Q: How does a small binder hold a mostly helical surface where acidic side chains sit among alanines, a leucine and a tyrosine? Grease alone leaves the acids unpaired, and charge alone wastes the nonpolar patches. The target is a bacterial HTH gntR-type domain-containing protein, and the sequence may be only one domain of it. The binder is a nanobody.
Target sequence: MESVTNLREMVLAQLRSRIVSGEAAPGTIYSVPAVATEMGMSTTPVREALLELSRTGLVAPLRNRGFRVEAATPKDLENQFDVRIMLEAGALVAVARAGLTDAAPLIELADAVAAAVKAGNVADYIETDRRFHEALVSRANNPLLTRMIMDLRADMRLYGINSPEGLERQRASVSEHYEMIELAQTRQTEAIAALITRHIESWKPLLTAALQDVSAGSARARA
Starting nanobody: QVQLVESGGGVVQPGRSLRLSCAASGSLSGLISMGWYRQAPGKQRELVASIIADSGRLNYADSVKGRFTISRDNSKNTMYLQMNSLKPEDTAVYYCYARLLLDSYNAPRPSETYWGQGTQVTVSS

Folding the sequences together gives this model.
């Protein structure tokens, strides 16, 4: 039997995936009862998941109507990429400078990403990718830095992630995760900074173009 | 199923060279990376050099940069490590490895690392 905490995390992962991938467009309204029915569970874990999504800015509560998916702008996305690159490159340089030891747990997490990509499961890709990067940046031994990076990642819109180009980018990202581990083990500070920068930036043209289409639709819907 | 066989190890004097070979049998379809680890007595196994399949990027441990060169002959399914200016601290068992994404129905995990049996390199006067 799964606990309420486990069910909450399942709902959170599913809804986050729909929102950040654009499956749930800005302006979509989630009602707690409707989501609970769809997912075959009680309303408690669903309500808790939607409240958490609200705290991270992916949805906004509507009085007596549930939760509305929030819009993002292309400029918001560009700013997020810039800050992520600054923080993630700095973290990985610190990891590589120290020399990564005990890589087995990171390899297991990279394997989980590979499995999600092989299965074509975008929700699992997003969650396993998050776990891998959190574990890797945490090796810099700076919990504040880890929290800032993960908070930024949680708000990223990934519109187009399930497009043919997005699926190809997901496949290419798998080998890059193993490369990050190897560069950290061999103390390659310049190479790991360049790799994480390319790893993040390779999404930018795809996600920016897709976000512009969604943002145009959202602006009309609000009007 | 991949099998890796190393050769080329031996005993040499400091400042001399050795060339290690790693012959792969089986398909390298899905190759992520391949390269060399080494393990000195009483120490943990450490990555020495690698080739990233998608990008062709070559990676080297700081301790071997400028002295070691990794290369690959795809036509012979063979990888090489040219080790120049050898030092006593290079003494170790050298293992080649290859990491692949697996796509078979019965694969126990989505990726697997295959290892050779190792070849001894000893650098002593």

A: Everything here, structures and outcomes alike, is computed by models, and no experiment has checked any of it. In the starting pose, the binder's CDR3 Arg99 forms a salt bridge with target Asp111, and its CDR2 Arg57 forms one with target Glu179. Binder Ser33, Ser50 and Tyr97 hydrogen-bond to target Glu182. Ile32, Ile52 and Leu101 supply nonpolar contact, while framework residues Tyr60, Asp62 and Lys65 reach target Gln188. This nanobody is the first template.

Q: Start in CDR3. What happens with Arg99→Leu plus Leu101→Pro?

A: The candidate ranks far lower than the template, with no bound pose the model trusts. Arg99 had paired with target Asp111 and lain against Tyr178; Leu101 had touched Val174. Proline's rigidity may disturb the loop, but the two edits can't be separated. The template stays.

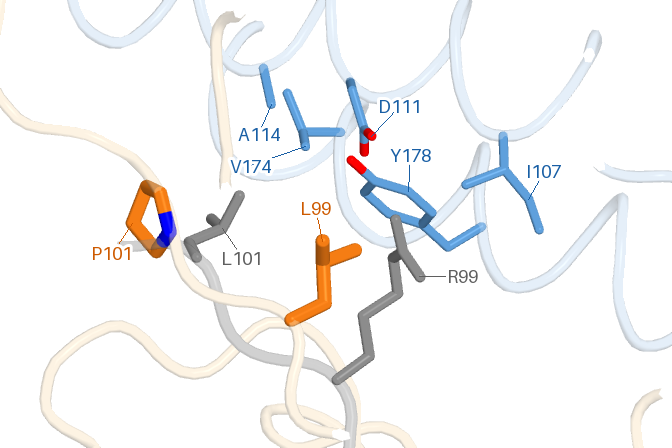
Arg99→Leu and Leu101→Pro on the binder, old side chains gray and new ones orange, near target Ile107, Asp111, Ala114, Val174 and Tyr178 in blue. Only one of the repeated predictions is pictured each time, with dashes for its possible hydrogen bonds; only those that persist from model to model count as bonds in the text.

Q: Further along CDR3, how about Pro110→Val with Ser111→His?

A: This is a far poorer predicted binder, and its placement on the target is unreliable. In the template, Pro110 rests on target Asp111 and Ala115, and Ser111 hydrogen-bonds to Asp111. Histidine is much bulkier than serine, which may be hard to fit there, though the valine could share the blame. Neither edit is kept.

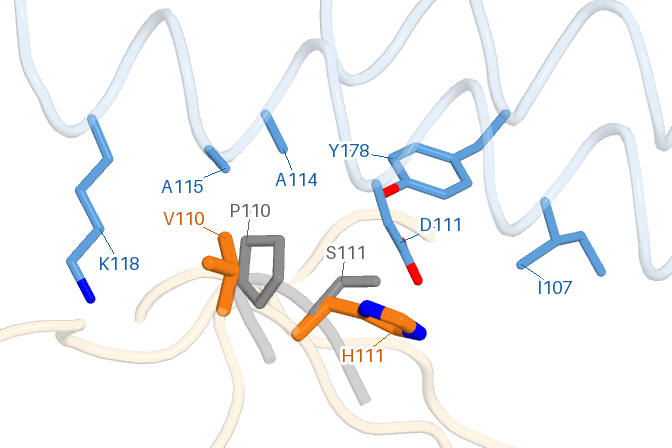
Pro110→Val and Ser111→His, laid onto the earlier design's pose, near target Ile107, Asp111, Ala114, Ala115, Lys118 and Tyr178.

Q: Now one edit in CDR1 and one in CDR3: Ile32→Leu and Arg99→Thr?

A: It underperforms the template in silico by a large margin, again without a dependable pose. Ile32 had touched target Ser175 and Tyr178, and leucine is similarly nonpolar. Threonine, by contrast, has no charge to offer Asp111, which may matter in this template. The pair leaves that unproven, and the template is unchanged.

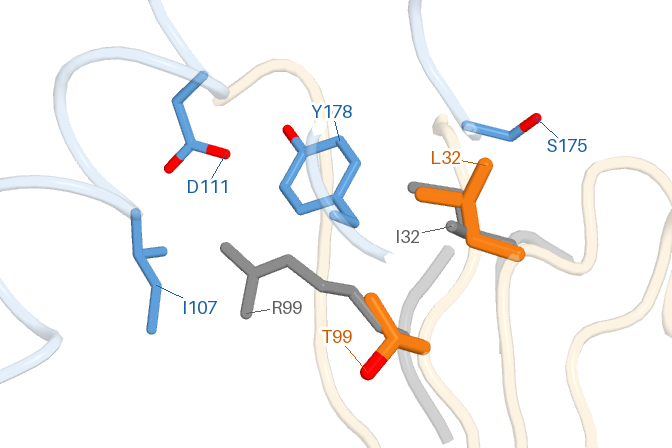
Ile32→Leu and Arg99→Thr near target Ile107, Asp111, Ser175 and Tyr178.

Q: Moving to CDR2, what do Ser50→Val and Arg57→Phe do?

A: Together they are predicted to bind far more weakly, and the modelled complex is not trustworthy. Ser50 had hydrogen-bonded to target Glu182. Arg57 had paired with Glu179, although it also sat near the like-charged Arg198. Valine is bulkier than serine and can't replace its hydrogen bond through the side chain, a possible reason for the drop. The template carries on as before.

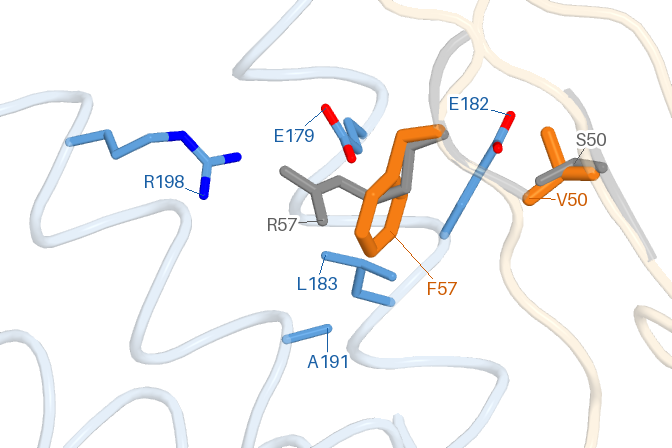
Ser50→Val and Arg57→Phe, laid onto the earlier design's pose, near target Glu179, Glu182, Leu183, Ala191 and Arg198.

Q: Suppose position 57 becomes acidic instead: Arg57→Glu, along with Asp54→Leu?

A: That candidate also ranks far below the template, with no credible interface. Asp54 had hydrogen-bonded to target Ser175, and Arg57 had bridged to Glu179. Putting glutamate where arginine faced an acid likely turns attraction into repulsion, but the loss at 54 came at the same time. Both edits are dropped.

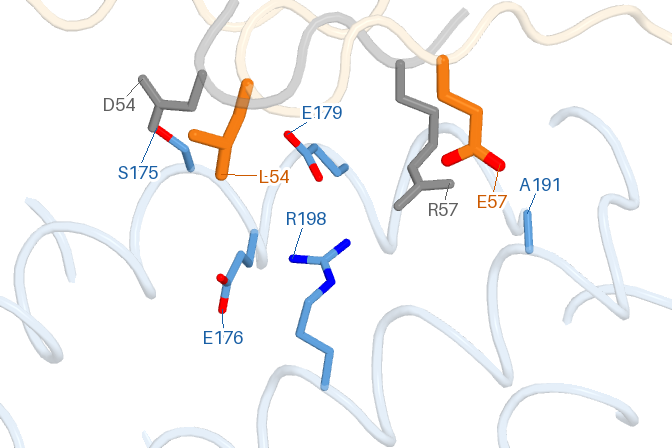
Asp54→Leu and Arg57→Glu near target Ser175, Glu176, Glu179, Ala191 and Arg198.

Q: What about two serines at once, Ser33→Arg in CDR1 and Ser111→His in CDR3?

A: The result is a much poorer predicted binder whose docking can't be relied on. Ser33 had hydrogen-bonded to target Glu182, and Ser111 to Asp111. Arginine could in principle attract Glu182, so charge doesn't account for the fall. Both replacements are far larger than serine, and crowding is a plausible cause. The template remains.

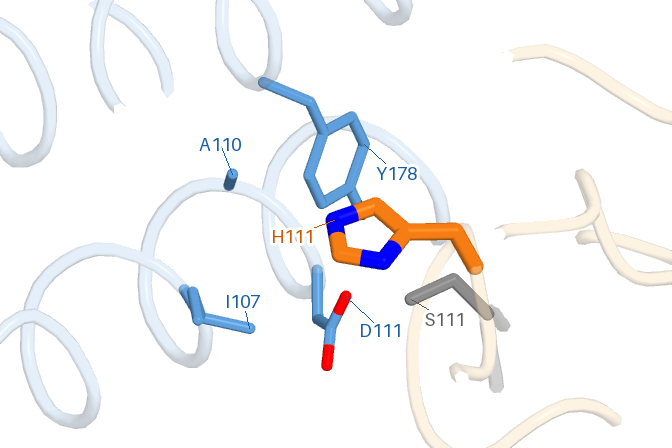
Ser111→His, from the candidate that also carries Ser33→Arg, laid onto the earlier design's pose near target Ile107, Ala110, Asp111 and Tyr178.

Q: And Ile32→Pro with Ser111→Met?

A: Predicted binding is far weaker, and no convincing pose emerges. Ile32's contacts with target Ser175 and Tyr178 are no longer assured, nor is Ser111's hydrogen bond to Asp111. Methionine is large and nonpolar where a small polar residue had met an acid, which may be part of the problem. Proline may be another part. Nothing carries forward.

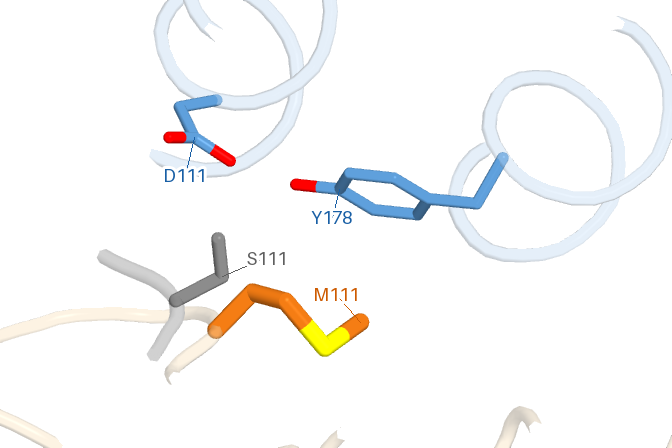
Ser111→Met, from the candidate that also carries Ile32→Pro, near target Asp111 and Tyr178.

Q: Would a polar replacement suit CDR2 better? Take Ser50→Asn and Ser55→His.

A: The candidate falls far behind the template in silico, and its bound arrangement is unresolved. Ser50 had hydrogen-bonded to target Glu182, while Ser55 had only a marginal contact with Glu179. Asparagine keeps polarity but adds size, so space at 50 may be limited; histidine at 55 could also contribute. The template holds.

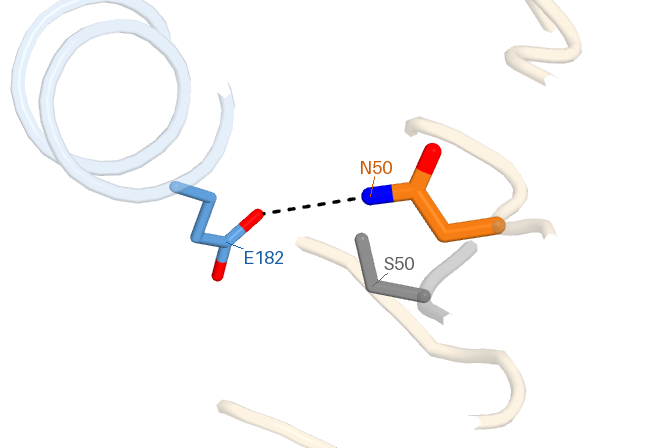
Ser50→Asn, from the candidate that also carries Ser55→His, near target Glu182.

Q: Next, Ile52→Phe in CDR2 and Ser104→Lys in CDR3?

A: This is a far better predicted binder, so both edits enter the template. Ile52 had touched only target Glu179; Phe52 lies against Glu179, Glu182 and Leu183. Its larger aromatic surface plausibly helps. Ser104 had grazed target Lys118, whereas Lys104 hydrogen-bonds to it through the binder's backbone, not its new side chain. Asn59 also gains contact with Thr186. The shares of the two edits remain unknown.

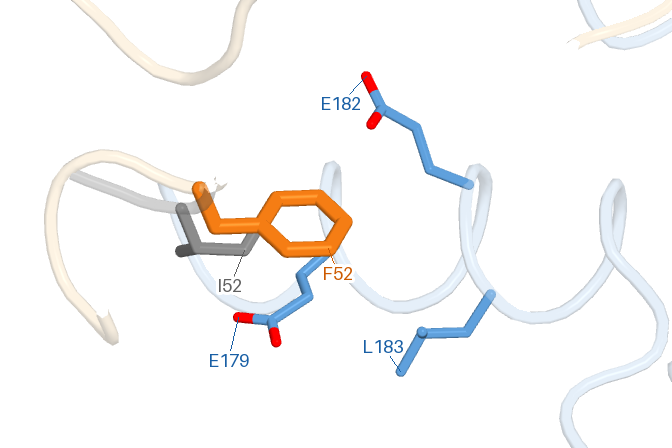
Ile52→Phe, from the candidate that also carries Ser104→Lys, near target Glu179, Glu182 and Leu183.

Q: On that new template, what do Ile32→Leu and Pro110→Leu change?

A: Very little: the candidate ranks about level, so the template keeps Ile32 and Pro110. Leu32 touches target Ser175 as well as Tyr178. Leu110 stays against Ala114 and Ala115 and gains a backbone hydrogen bond to Asp111. Elsewhere, Arg99 loses Tyr178 and Leu101 trades Val174 for Ala114. Gains and losses may roughly cancel.

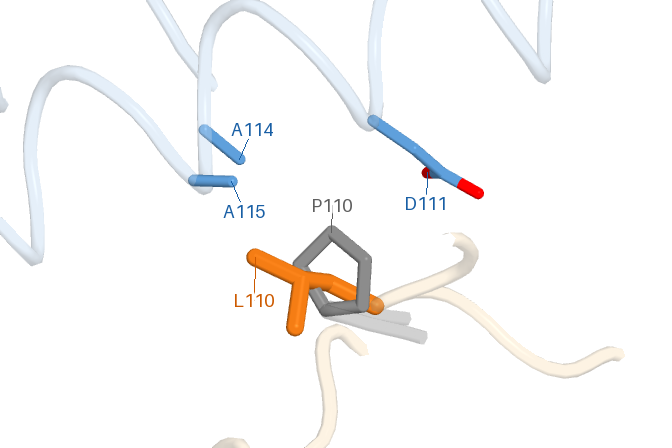
Pro110→Leu, from the candidate that also carries Ile32→Leu, near target Asp111, Ala114 and Ala115.

Q: Since acids surround position 52, how does Phe52→Lys fare, paired with Asn59→Ser?

A: It ranks far lower, and the model finds no pose worth trusting. Phe52 had covered target Glu179, Glu182 and Leu183, while Asn59 had met Leu183 and hydrogen-bonded to Thr186. Lysine offers positive charge but not an aromatic face, so attraction to the acids may not repay the lost surface. The serine at 59 clouds that reading. Phe52 and Asn59 stay.

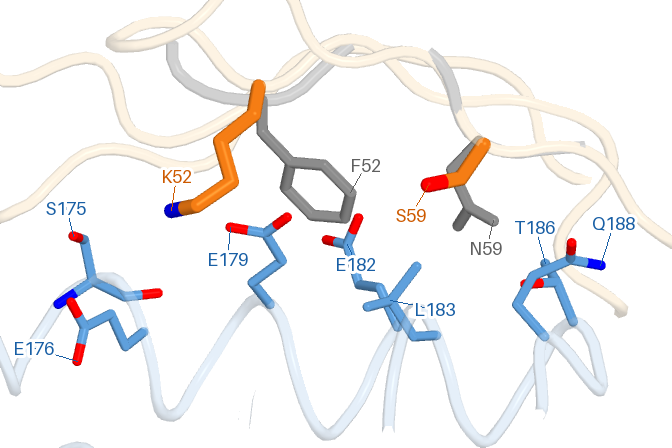
Phe52→Lys and Asn59→Ser, laid onto the earlier design's pose, near target Ser175, Glu176, Glu179, Glu182, Leu183, Thr186 and Gln188.

Q: Consider Ser33→Gln with Arg99→Ile.

A: The pair makes a far poorer predicted binder, with the complex left uncertain. In this template, Ser33 still hydrogen-bonds to target Glu182, but Arg99 mainly contacts Tyr178 rather than bridging to Asp111. Glutamine is polar yet considerably larger than serine, so crowding at 33 is again possible. The effect of isoleucine can't be split off. The template is retained.

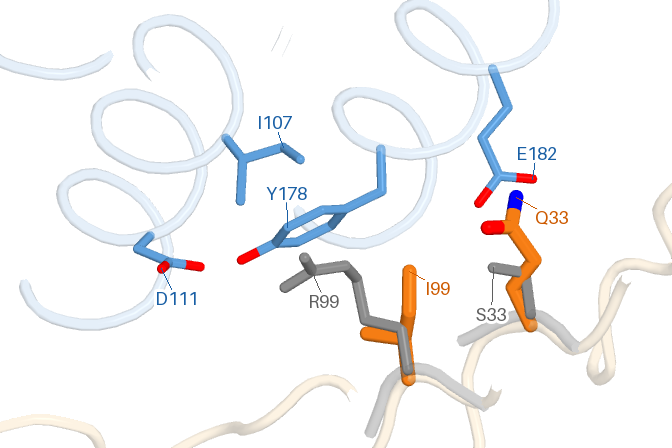
Ser33→Gln and Arg99→Ile, laid onto the earlier design's pose, near target Ile107, Asp111, Tyr178 and Glu182.

Q: What if Asn59 is merely lengthened, Asn59→Gln, while Lys104→Ser restores the original residue?

A: The candidate is predicted to bind more weakly, a plain drop rather than a collapse. Gln59 keeps its contacts with target Leu183 and Thr186 and adds a hydrogen bond to the backbone of Glu182. Ser104 keeps the backbone hydrogen bond to Lys118. Binder Asp62 does lose its hydrogen bond to Gln188, but the contacts don't clearly explain the result. Asn59 and Lys104 remain.

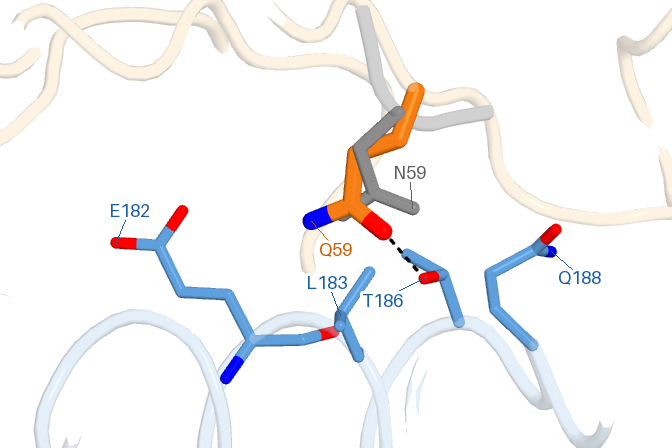
Asn59→Gln, from the candidate that also carries Lys104→Ser, near target Glu182, Leu183, Thr186 and Gln188.

Q: Then Ile32→Val in CDR1 with Arg57→Tyr in CDR2?

A: This candidate outperforms the template in silico, and both edits are carried forward. Val32 touches target Ser175 and Tyr178, where Ile32 had met only the tyrosine. Tyr57 gives up the salt bridge to Glu179 but contacts Leu183 and keeps Ala191. It also removes a positive charge from beside Arg198, a plausible benefit. There are costs: Asp54 and Ser55 lose hydrogen bonds, and Asp54 now sits near like-charged Glu179. Neither edit can claim the gain alone.

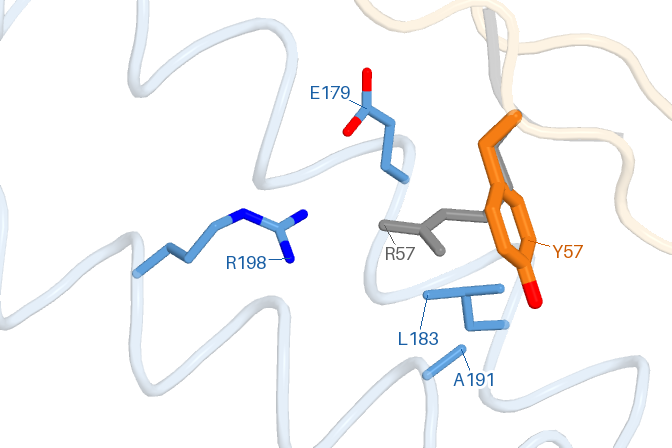
Arg57→Tyr, from the candidate that also carries Ile32→Val, near target Glu179, Leu183, Ala191 and Arg198.

Q: With that as the template, what about Arg99→Ala and Leu102→Ile?

A: Predicted binding is essentially unchanged, so neither edit is adopted. Arg99 had contacted target Tyr178 and paired with Glu182; Ala99 has no steady contact of its own. Leu101 now reaches Tyr178, perhaps offsetting part of that loss. Ile102 keeps the backbone hydrogen bond to Lys118, as expected if the side chain matters less there.

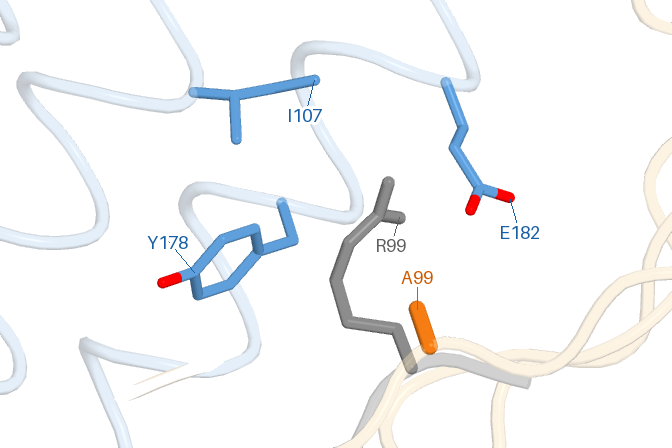
Arg99→Ala, from the candidate that also carries Leu102→Ile, near target Ile107, Tyr178 and Glu182.

Q: Which design stands at the end?

A: The best is the template carrying Ile32→Val, Ile52→Phe, Arg57→Tyr and Ser104→Lys, a far better predicted binder than the starting nanobody.
Final design: QVQLVESGGGVVQPGRSLRLSCAASGSLSGLVSMGWYRQAPGKQRELVASIFADSGYLNYADSVKGRFTISRDNSKNTMYLQMNSLKPEDTAVYYCYARLLLDKYNAPRPSETYWGQGTQVTVSS

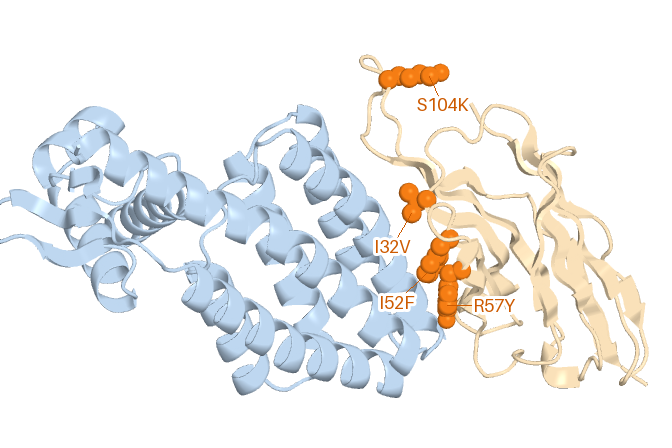
The whole final complex, target pale blue and binder pale orange, with side chains that differ from the start shown as orange spheres.

Q: So what does this target want from a binder?

A: The predictions favor a broad nonpolar CDR2 surface framed by small polar residues. Phenylalanine at 52 suits the stretch of Glu179, Glu182 and Leu183, and tyrosine at 57 suits Leu183 and Ala191. Both arrived with partner edits, so their individual value is uncertain. At 32, a compact nonpolar side chain facing Ser175 and Tyr178 looks suitable: valine is in the best design, and leucine appeared in a candidate that ranked level.

Serines at 33, 50 and 111 are best left alone, since every larger replacement tried there belonged to a failing pair. Asn59 also looks worth keeping, facing Leu183 and Thr186. Arg99 is less clear: leucine, threonine and isoleucine all appeared in failing pairs, yet alanine was tolerated in the latest template. Leu102 meets Lys118 through its backbone, and isoleucine was tolerated there. The framework contacts from Tyr60, Asp62 and Lys65 to Gln188 were never edited, so keeping them is simply prudent.

What to avoid, with the same caution about paired edits, is an acid at 57 near Glu179, bulk at the three serines, proline at 32 or 101, and swapping the aromatic at 52 for a lysine just because acids are nearby.